The starting design is a three-helix minibinder set against a NusB/RsmB/TIM44 domain-containing protein from Verrucomicrobiota.

Target sequence: MAQSSARRAALATMRAWRTEKRFAHLVIFKLLAKTKLSASDRAFALELFYGVLRNSTLLDFWIGRLRTAPVDIDLRDILRLGLYQLFILGTSEHAAVYETVELAQKRHRALINGILRAGLRRKDELRAMSCALKEARSPSTFEHLIRNFWSHAGNRISEPKPRKHCARGTTSHRLCMPGSTD

Starting binder sequence: SEDMEKLEKDIRKLVSMIRNKESYNDKLEQLFKAKSGLAGIADKYGETEEVKRIASNLMKLFYYIKANR

Computed backbone of the complex, before any changes:
Amino acid sequence: MAQSSARRAALATMRAWRTEKRFAHLVIFKLLAKTKLSASDRAFALELFYGVLRNSTLLDFWIGRLRTAPVDIDLRDILRLGLYQLFILGTSEHAAVYETVELAQKRHRALINGILRAGLRRKDELRAMSCALKEARSPSTFEHLIRNFWSHAGNRISEPKPRKHCARGTTSHRLCMPGSTD
Amino acid sequence: SEDMEKLEKDIRKLVSMIRNKESYNDKLEQLFKAKSGLAGIADKYGETEEVKRIASNLMKLFYYIKANR
């Protein structure tokens, strides 16, 4: 059955990138090239993947506040996607919860649903505990980017790594996802 | 190579579409065409530093298009 294929594509990319130890951009370019998603849905998958990647420390902070017991890494990825949509993107709460829970294996759906709904109940509290996110990216250099598109300036575009946005957030890490530490 | 020439042509078309302020969805389609082409080049020839650099620049273009929707 067709479901939010963009969410599934983002999840698959997070998992592939963790295991393949490849350049993140090429992992998702390859995965999306094989899908039949619309351009709009592919853009949403990119949004989700990089949004989670850039905010992994903050997302993990919120997960830790919502559940003290350890969460398996595969389930944590799903919770990261869910909380990113609910707390950062502000998508429709019912659609985001439903579509995200559907990503989990059936035996885990009740747990994921419970955690995400607890997140919704505590959204204002949890966001108040953390600093406001800074929007560090500005598209102010289009003509510079095009002029230098083929040049060798900068060997690798560093994605801004998720950083602590609040004193209560976890401050460690260059990158939150395994395989992105080049 | 022919693959790189096609990629360059696809990217030049995308730049023209951005300058001409074509529709958001049309620009995204062209962007993803270029990204797919680069993924194919990476599969065939490997993840050279040039390929990684182009990939990063294509992501910068994605964010520009998104911010100027």

The binder's second and third helices cover a largely hydrophobic patch formed by the target's L26, F29, A43 and L46, with salt bridges around its rim. Its first and third helices also meet the target's stretch from F142 to W150. All structures and binding effects described here are computed, and none has been measured. Each design makes its changes in the parent, the best binder so far.

The first design changes E to L at position 47, in the loop before the binder's third helix. Relative to the parent, it is predicted to bind far worse. The glutamate pairs with the target's R22 and rests on its L26. Leucine cannot supply that charge, a plausible reason why no reliable pose emerges.

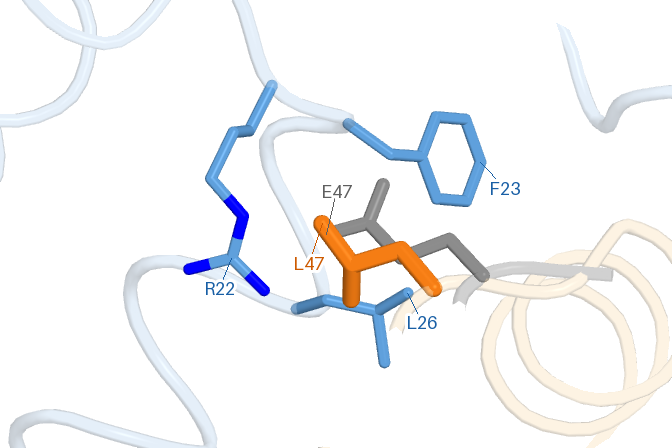
E to L at position 47, overlaid on the parent's pose near the target's R22, F23 and L26, with the old side chain gray, the new one orange and the target's residues blue. Only one of the repeated predictions is pictured each time, with dashes for its possible hydrogen bonds; some don't hold up in repeat predictions, and the text doesn't count them.

The variant with E to L at position 8, I to Y at 11, I to F at 18 and F to Y at 32 is predicted to bind much less tightly than the parent. The three first-helix residues originally touch the target's W150, F149 and F142, while the binder's F32 lies against the target's A39, R42, A43 and L46. Larger rings or an added hydroxyl may fit poorly, but the placement is too uncertain to tell.

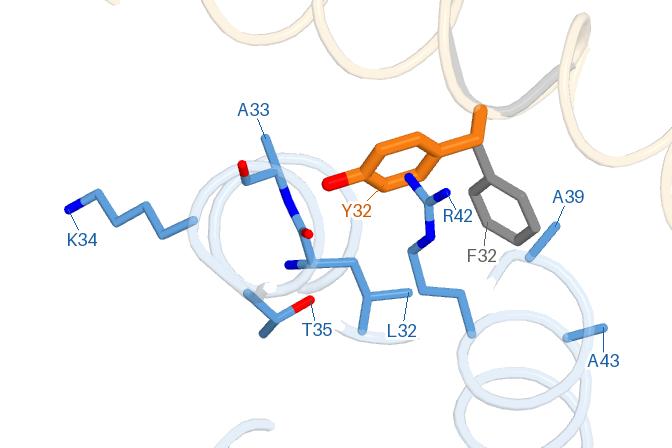
F to Y at position 32, overlaid on the parent's pose near the target's A39, R42 and A43.

With N to V at position 57 and Y to Q at 63, the target is expected to find the binder a far looser partner. The binder's N57 hydrogen-bonds to the backbone of the target's F149, which a valine side chain cannot do, whereas Y63 only grazes the target. No dependable pose results, and neither change can be singled out.

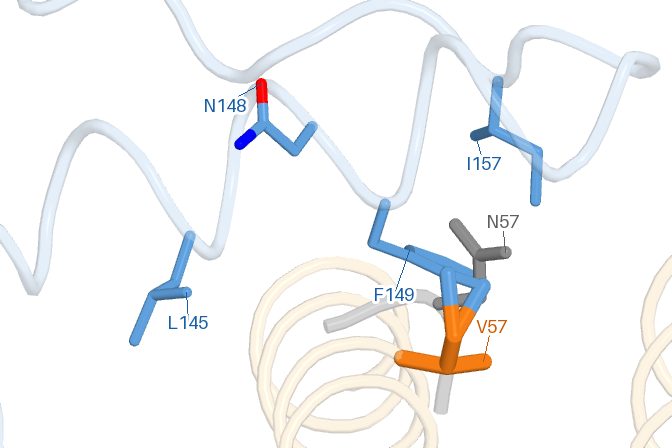
N to V at position 57, beside the target's L145, N148 and F149.

Relative to the parent, E to F at position 8, V to I at 15, N to K at 25 and N to F at 57 together give far worse predicted binding. The original residues at 8, 15 and 57 all meet the target's F142 to W150 stretch, and the one at 25 skims its A39 and S40. Added bulk could crowd these surfaces, though the model settles on no clear arrangement.

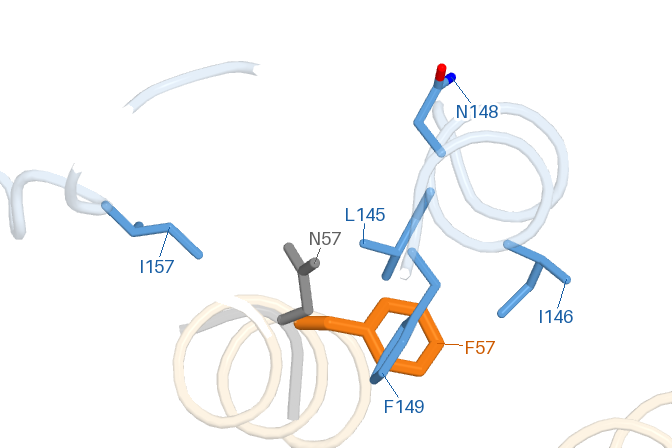
N to F at position 57, overlaid on the parent's pose near the target's L145 and F149.

A variant combining I to F at position 11, F to Y at 32, A to L at 39 and K to V at 52 is computed to bind far less tightly. The binder's small A39 sits against the target's F29 and K30, where leucine may lack room. Tyrosine at 32 again appears in a design without a trustworthy pose, but it is never tested alone.

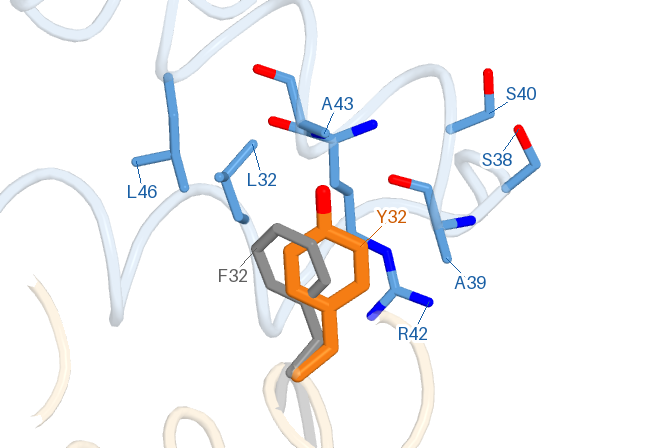
F to Y at position 32, overlaid on the parent's pose among the target's A39, R42, A43 and L46.

If E to W at position 29 is introduced, the predicted partnership is much looser. This second-helix glutamate touches the target's A39 and forms a salt bridge with its R42. Tryptophan removes the charge and adds a large ring, and either could explain why the binder is no longer placed with confidence.

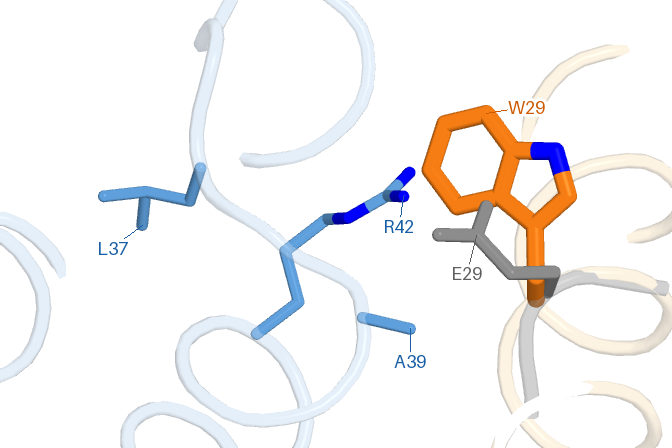
E to W at position 29, overlaid on the parent's pose near the target's L37, A39 and R42.

Relative to the parent, I to T at position 54 is predicted to bind better. The third-helix isoleucine touches the target's F149 and W150, and the smaller, more polar threonine keeps only F149. The binder's R12 now reaches W150, while its N57 loses both its contact with the target's L145 and its backbone hydrogen bond. A smaller residue may let the helices settle differently, though the contacts do not clearly explain the gain. This design becomes the parent.

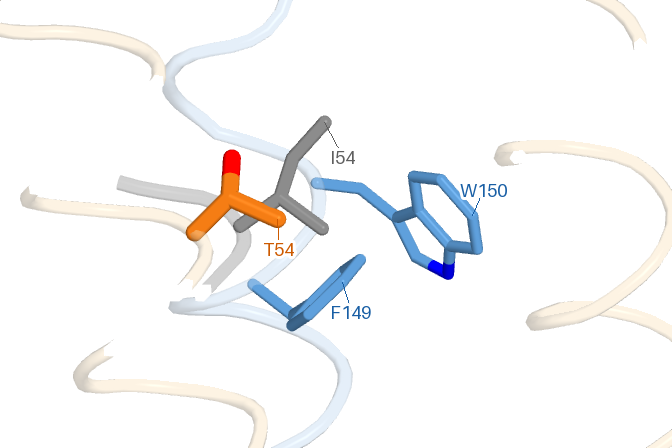
I to T at position 54, beside the target's F149 and W150.

The variant with L to Q at position 38 and D to N at 43 is predicted to bind far less tightly. In the parent, L38 covers the target's L26 and F29, and D43 pairs with its K30. The changes put a polar group on a hydrophobic patch and neutralize a salt bridge. Both are plausible costs, and no convincing pose remains.

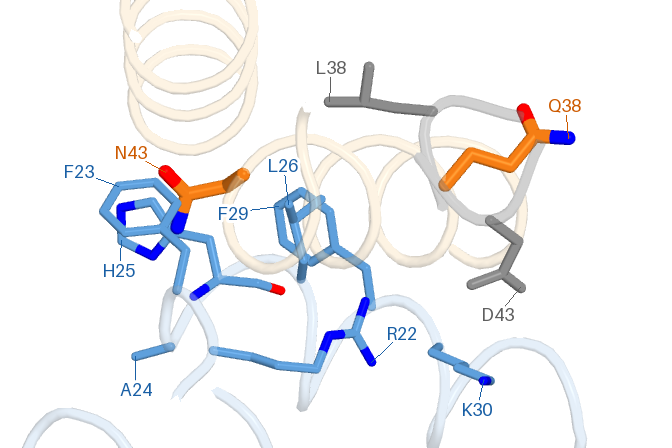
L to Q at position 38 and D to N at 43, overlaid on the parent's pose near the target's L26, F29 and K30.

Given D to A at position 26, the target is expected to find the binder a much looser partner. This second-helix aspartate has no lasting contact with the target, so the contacts do not explain why the pose becomes unreliable. An effect on the binder's own structure is possible.

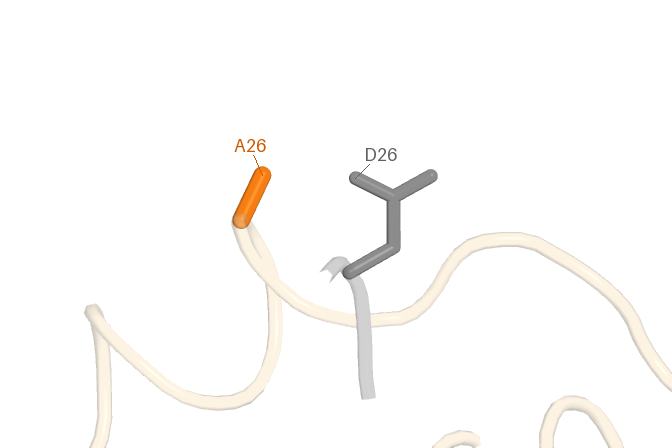
D to A at position 26, overlaid on the parent's pose, with no target residue close enough to be drawn.

Relative to the parent, N to E at position 25, K to T at 27, K to M at 35 and K to F at 60 together improve predicted binding. The binder's E25 hydrogen-bonds to the target's S40, which asparagine only brushed. Methionine at 35 keeps the target's F29 and adds L46, as suits an uncharged, flexible chain on a hydrophobic patch. Phenylalanine at 60 spreads from the target's L145 onto T141 and F142, while position 27 stays out of contact. Elsewhere, the binder's N57 regains L145 and its R12 leaves W150. The credit belongs to the set, and all four changes are carried forward.

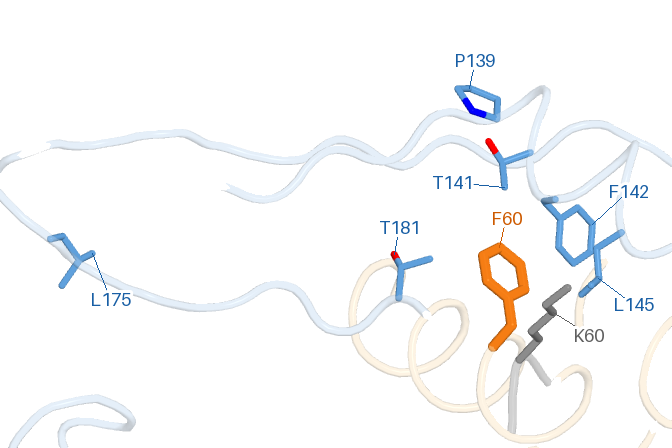
K to F at position 60, beside the target's T141, F142 and L145.

The variant with M to K at position 35, D to N at 43, F to N at 60 and L to N at 61 is computed to bind much less tightly. Three hydrophobic side chains that cover the target's F29, L46, F142 and L145 become polar, and the charge facing its K30 disappears. These combined losses probably account for the lack of a credible pose.

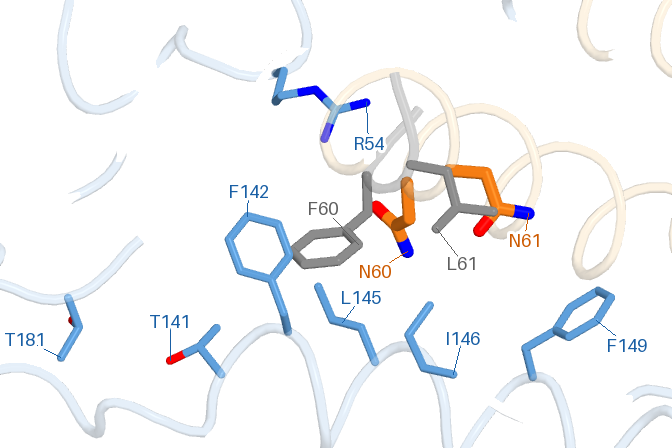
F to N at position 60 and L to N at 61, near the target's F142, L145 and F149.

If R to S at position 19, F to L at 32, L to F at 38 and V to M at 51 are introduced, the predicted partnership is looser. Serine gives up the salt bridge to the target's E143. Leucine at 32 no longer reaches the target's A43 and L46, and positions 38 and 51 both let go of its L26. The pose shifts and contacts with the target's W150 fall away. Hydrophobic character alone seems insufficient when the shapes differ.

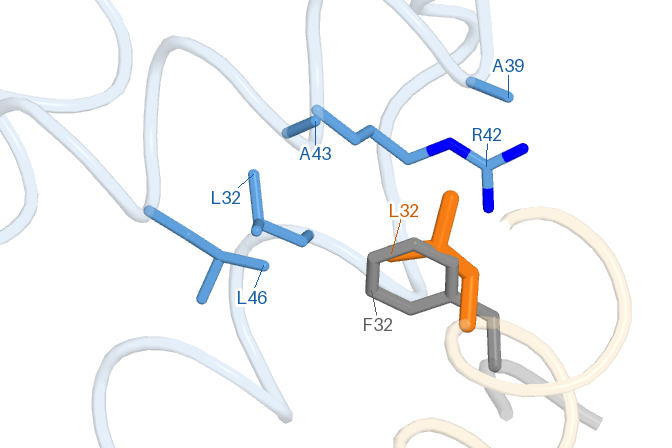
F to L at position 32, among the target's A39, R42, A43 and L46.

Relative to the parent, E to M at position 47 is predicted to bind far worse. Methionine touches the target's F23 and L26 but loses the salt bridge to R22 and a hydrogen bond to the F23 backbone. The binder's L38, D43 and A55 also shed contacts. Together with the leucine result, this suggests that the loop relies on glutamate's polar interactions.

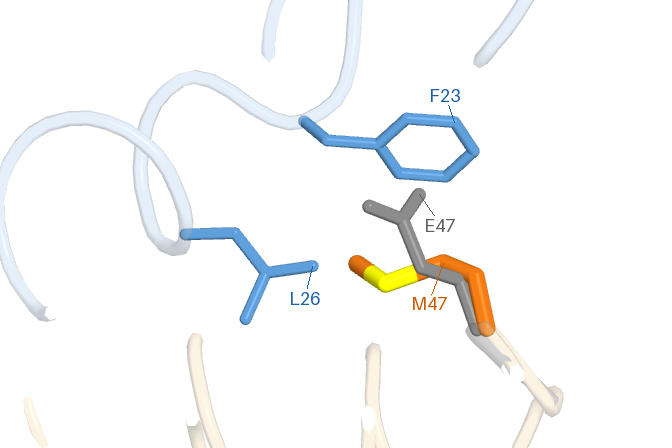
E to M at position 47, with the parent overlaid on the new pose beside the target's F23 and L26.

The variant with R to H at position 12 and Y to H at 63 is predicted to bind more tightly than the parent. Neither histidine holds a steady contact, and the tyrosine's hydrogen bond to the target's R54 is gone. The pose shifts, taking the binder's E8 and I11 off the target's W150 and its V15 off I146. These contacts do not explain the improvement. Both changes pass into the new parent.

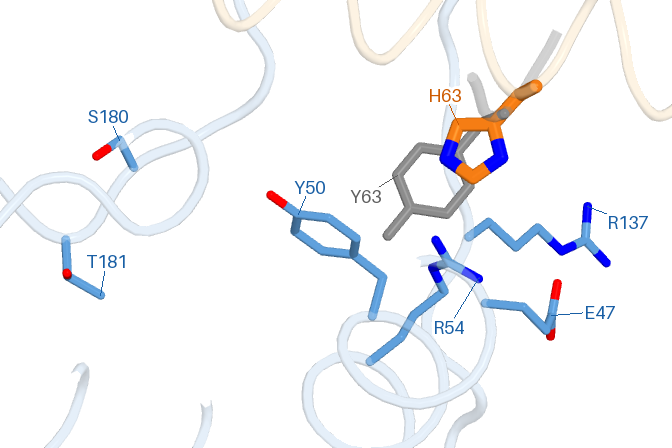
Y to H at position 63, near the target's Y50, R54 and R137.

With M to Y at position 4, E to L at 8, F to N at 60 and F to V at 62, the target is expected to find a far looser partner. Positions 4, 8 and 60 have little or no contact in this parent, but F62 rests on the target's A43 and L46. The binder adopts a different pose, with V62 against the target's N148. Losing the ring may unseat it, although that change is not isolated.

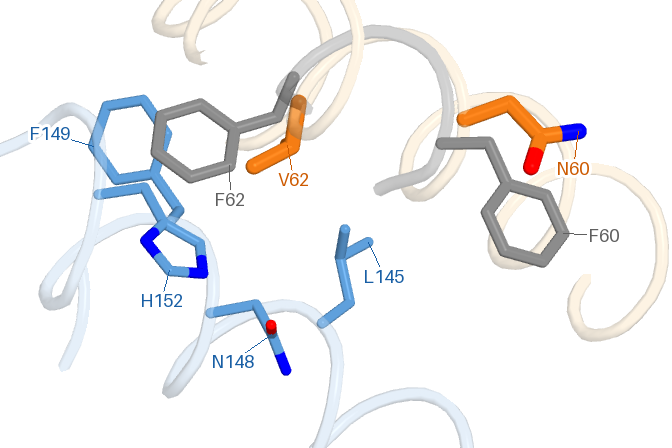
F to V at position 62 and F to N at 60, with the parent overlaid on the new pose near the target's N148 and F149.

Relative to the parent, A to I at position 55 with F to Y at 62 gives far worse predicted binding. The alanine nestles among the target's F23, H25, L26 and F29. Isoleucine loses F29, as does the binder's L58, suggesting that the extra bulk props the helix away. Tyrosine keeps the old contacts and adds a hydrogen bond to the backbone of the target's A43, yet the shifted design still suffers.

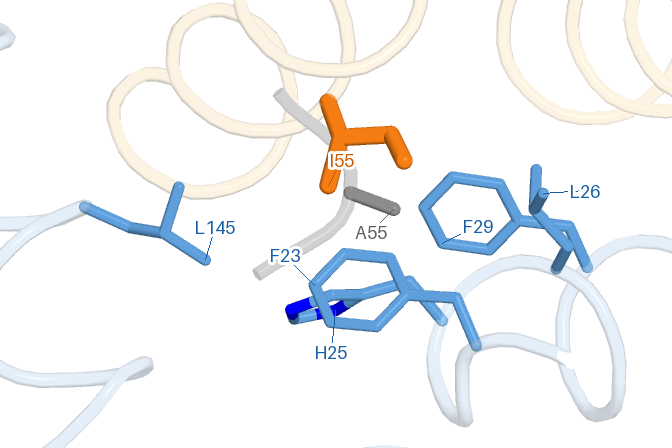
A to I at position 55, among the target's F23, H25, L26 and F29.

The variant with S to N at position 56 is predicted to bind about as tightly as the parent. Serine skims the target's F23 and H25, and asparagine forms a hydrogen bond to H25. The pose moves and the binder's A55 leaves the target's L26, perhaps offsetting the new bond. The parent is retained.

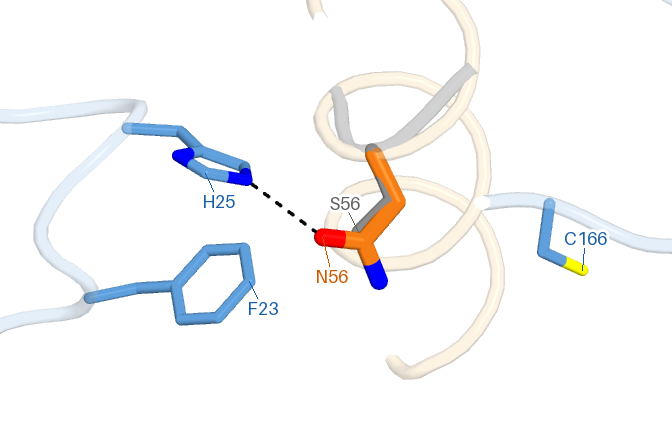
S to N at position 56, with the parent overlaid on the new pose beside the target's F23 and H25.

If Y to N at position 45 and Y to F at 64 are introduced, the binder is expected to be a looser partner. Neither tyrosine has a steady target contact. Phenylalanine at 64 gains the target's F142 and I146, but the pose shifts and the binder's D43 loses its salt bridge to the target's R22 and its packing against K30. The new contact may come at the expense of the opposite rim.

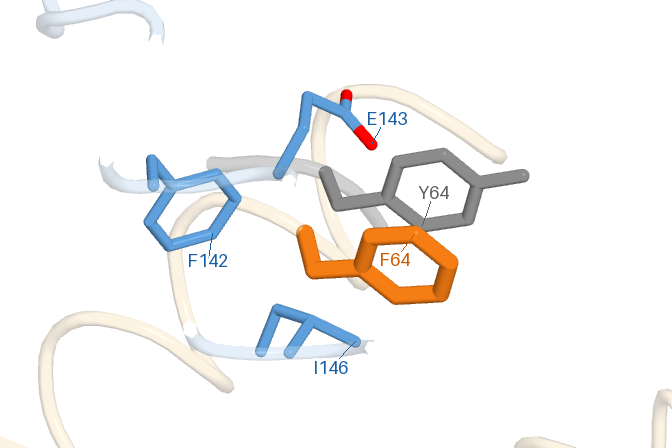
Y to F at position 64, beside the target's F142, E143 and I146.

The best design overall carries R to H at position 12, N to E at 25, K to T at 27, K to M at 35, I to T at 54, K to F at 60 and Y to H at 63. It is predicted to bind far better than the starting design, with a confidently modelled interface.

Final binder sequence: SEDMEKLEKDIHKLVSMIRNKESYEDTLEQLFKAMSGLAGIADKYGETEEVKRTASNLMFLFHYIKANR

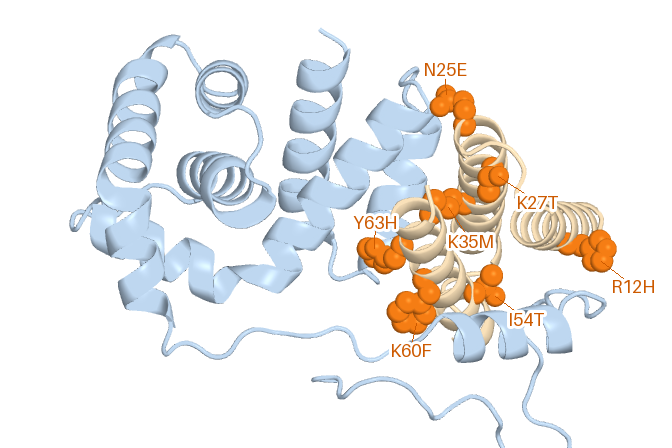
The final complex, with the target pale blue, the binder pale orange and the side chains that differ from the start shown as orange spheres.

The predictions favor a binder that covers the target's L26, F29, A43 and L46 with closely fitted hydrophobic side chains: phenylalanine at 32 and 62, methionine at 35 and 59, leucine at 38 and 58, valine at 51, and small alanines at 39, 42 and 55. Evidence for these comes from contacts and grouped changes. Around that patch they favor acidic residues, most clearly the binder's E47 facing the target's R22 and its E29 facing R42, with support from D43 facing K30 and E25 facing S40. The target's F149 and W150 form a more adjustable edge, finally covered by the binder's V15, R19, N57 and L61, and threonine is preferred to isoleucine at 54.

The predictions argue against trading the rim's acids for hydrophobic residues, enlarging the close-packed alanines or making the central patch polar. They also favor keeping the binder's D26 despite its lack of contact, and give no reason to pursue an extra hydrogen bond or aromatic contact that displaces the existing fit.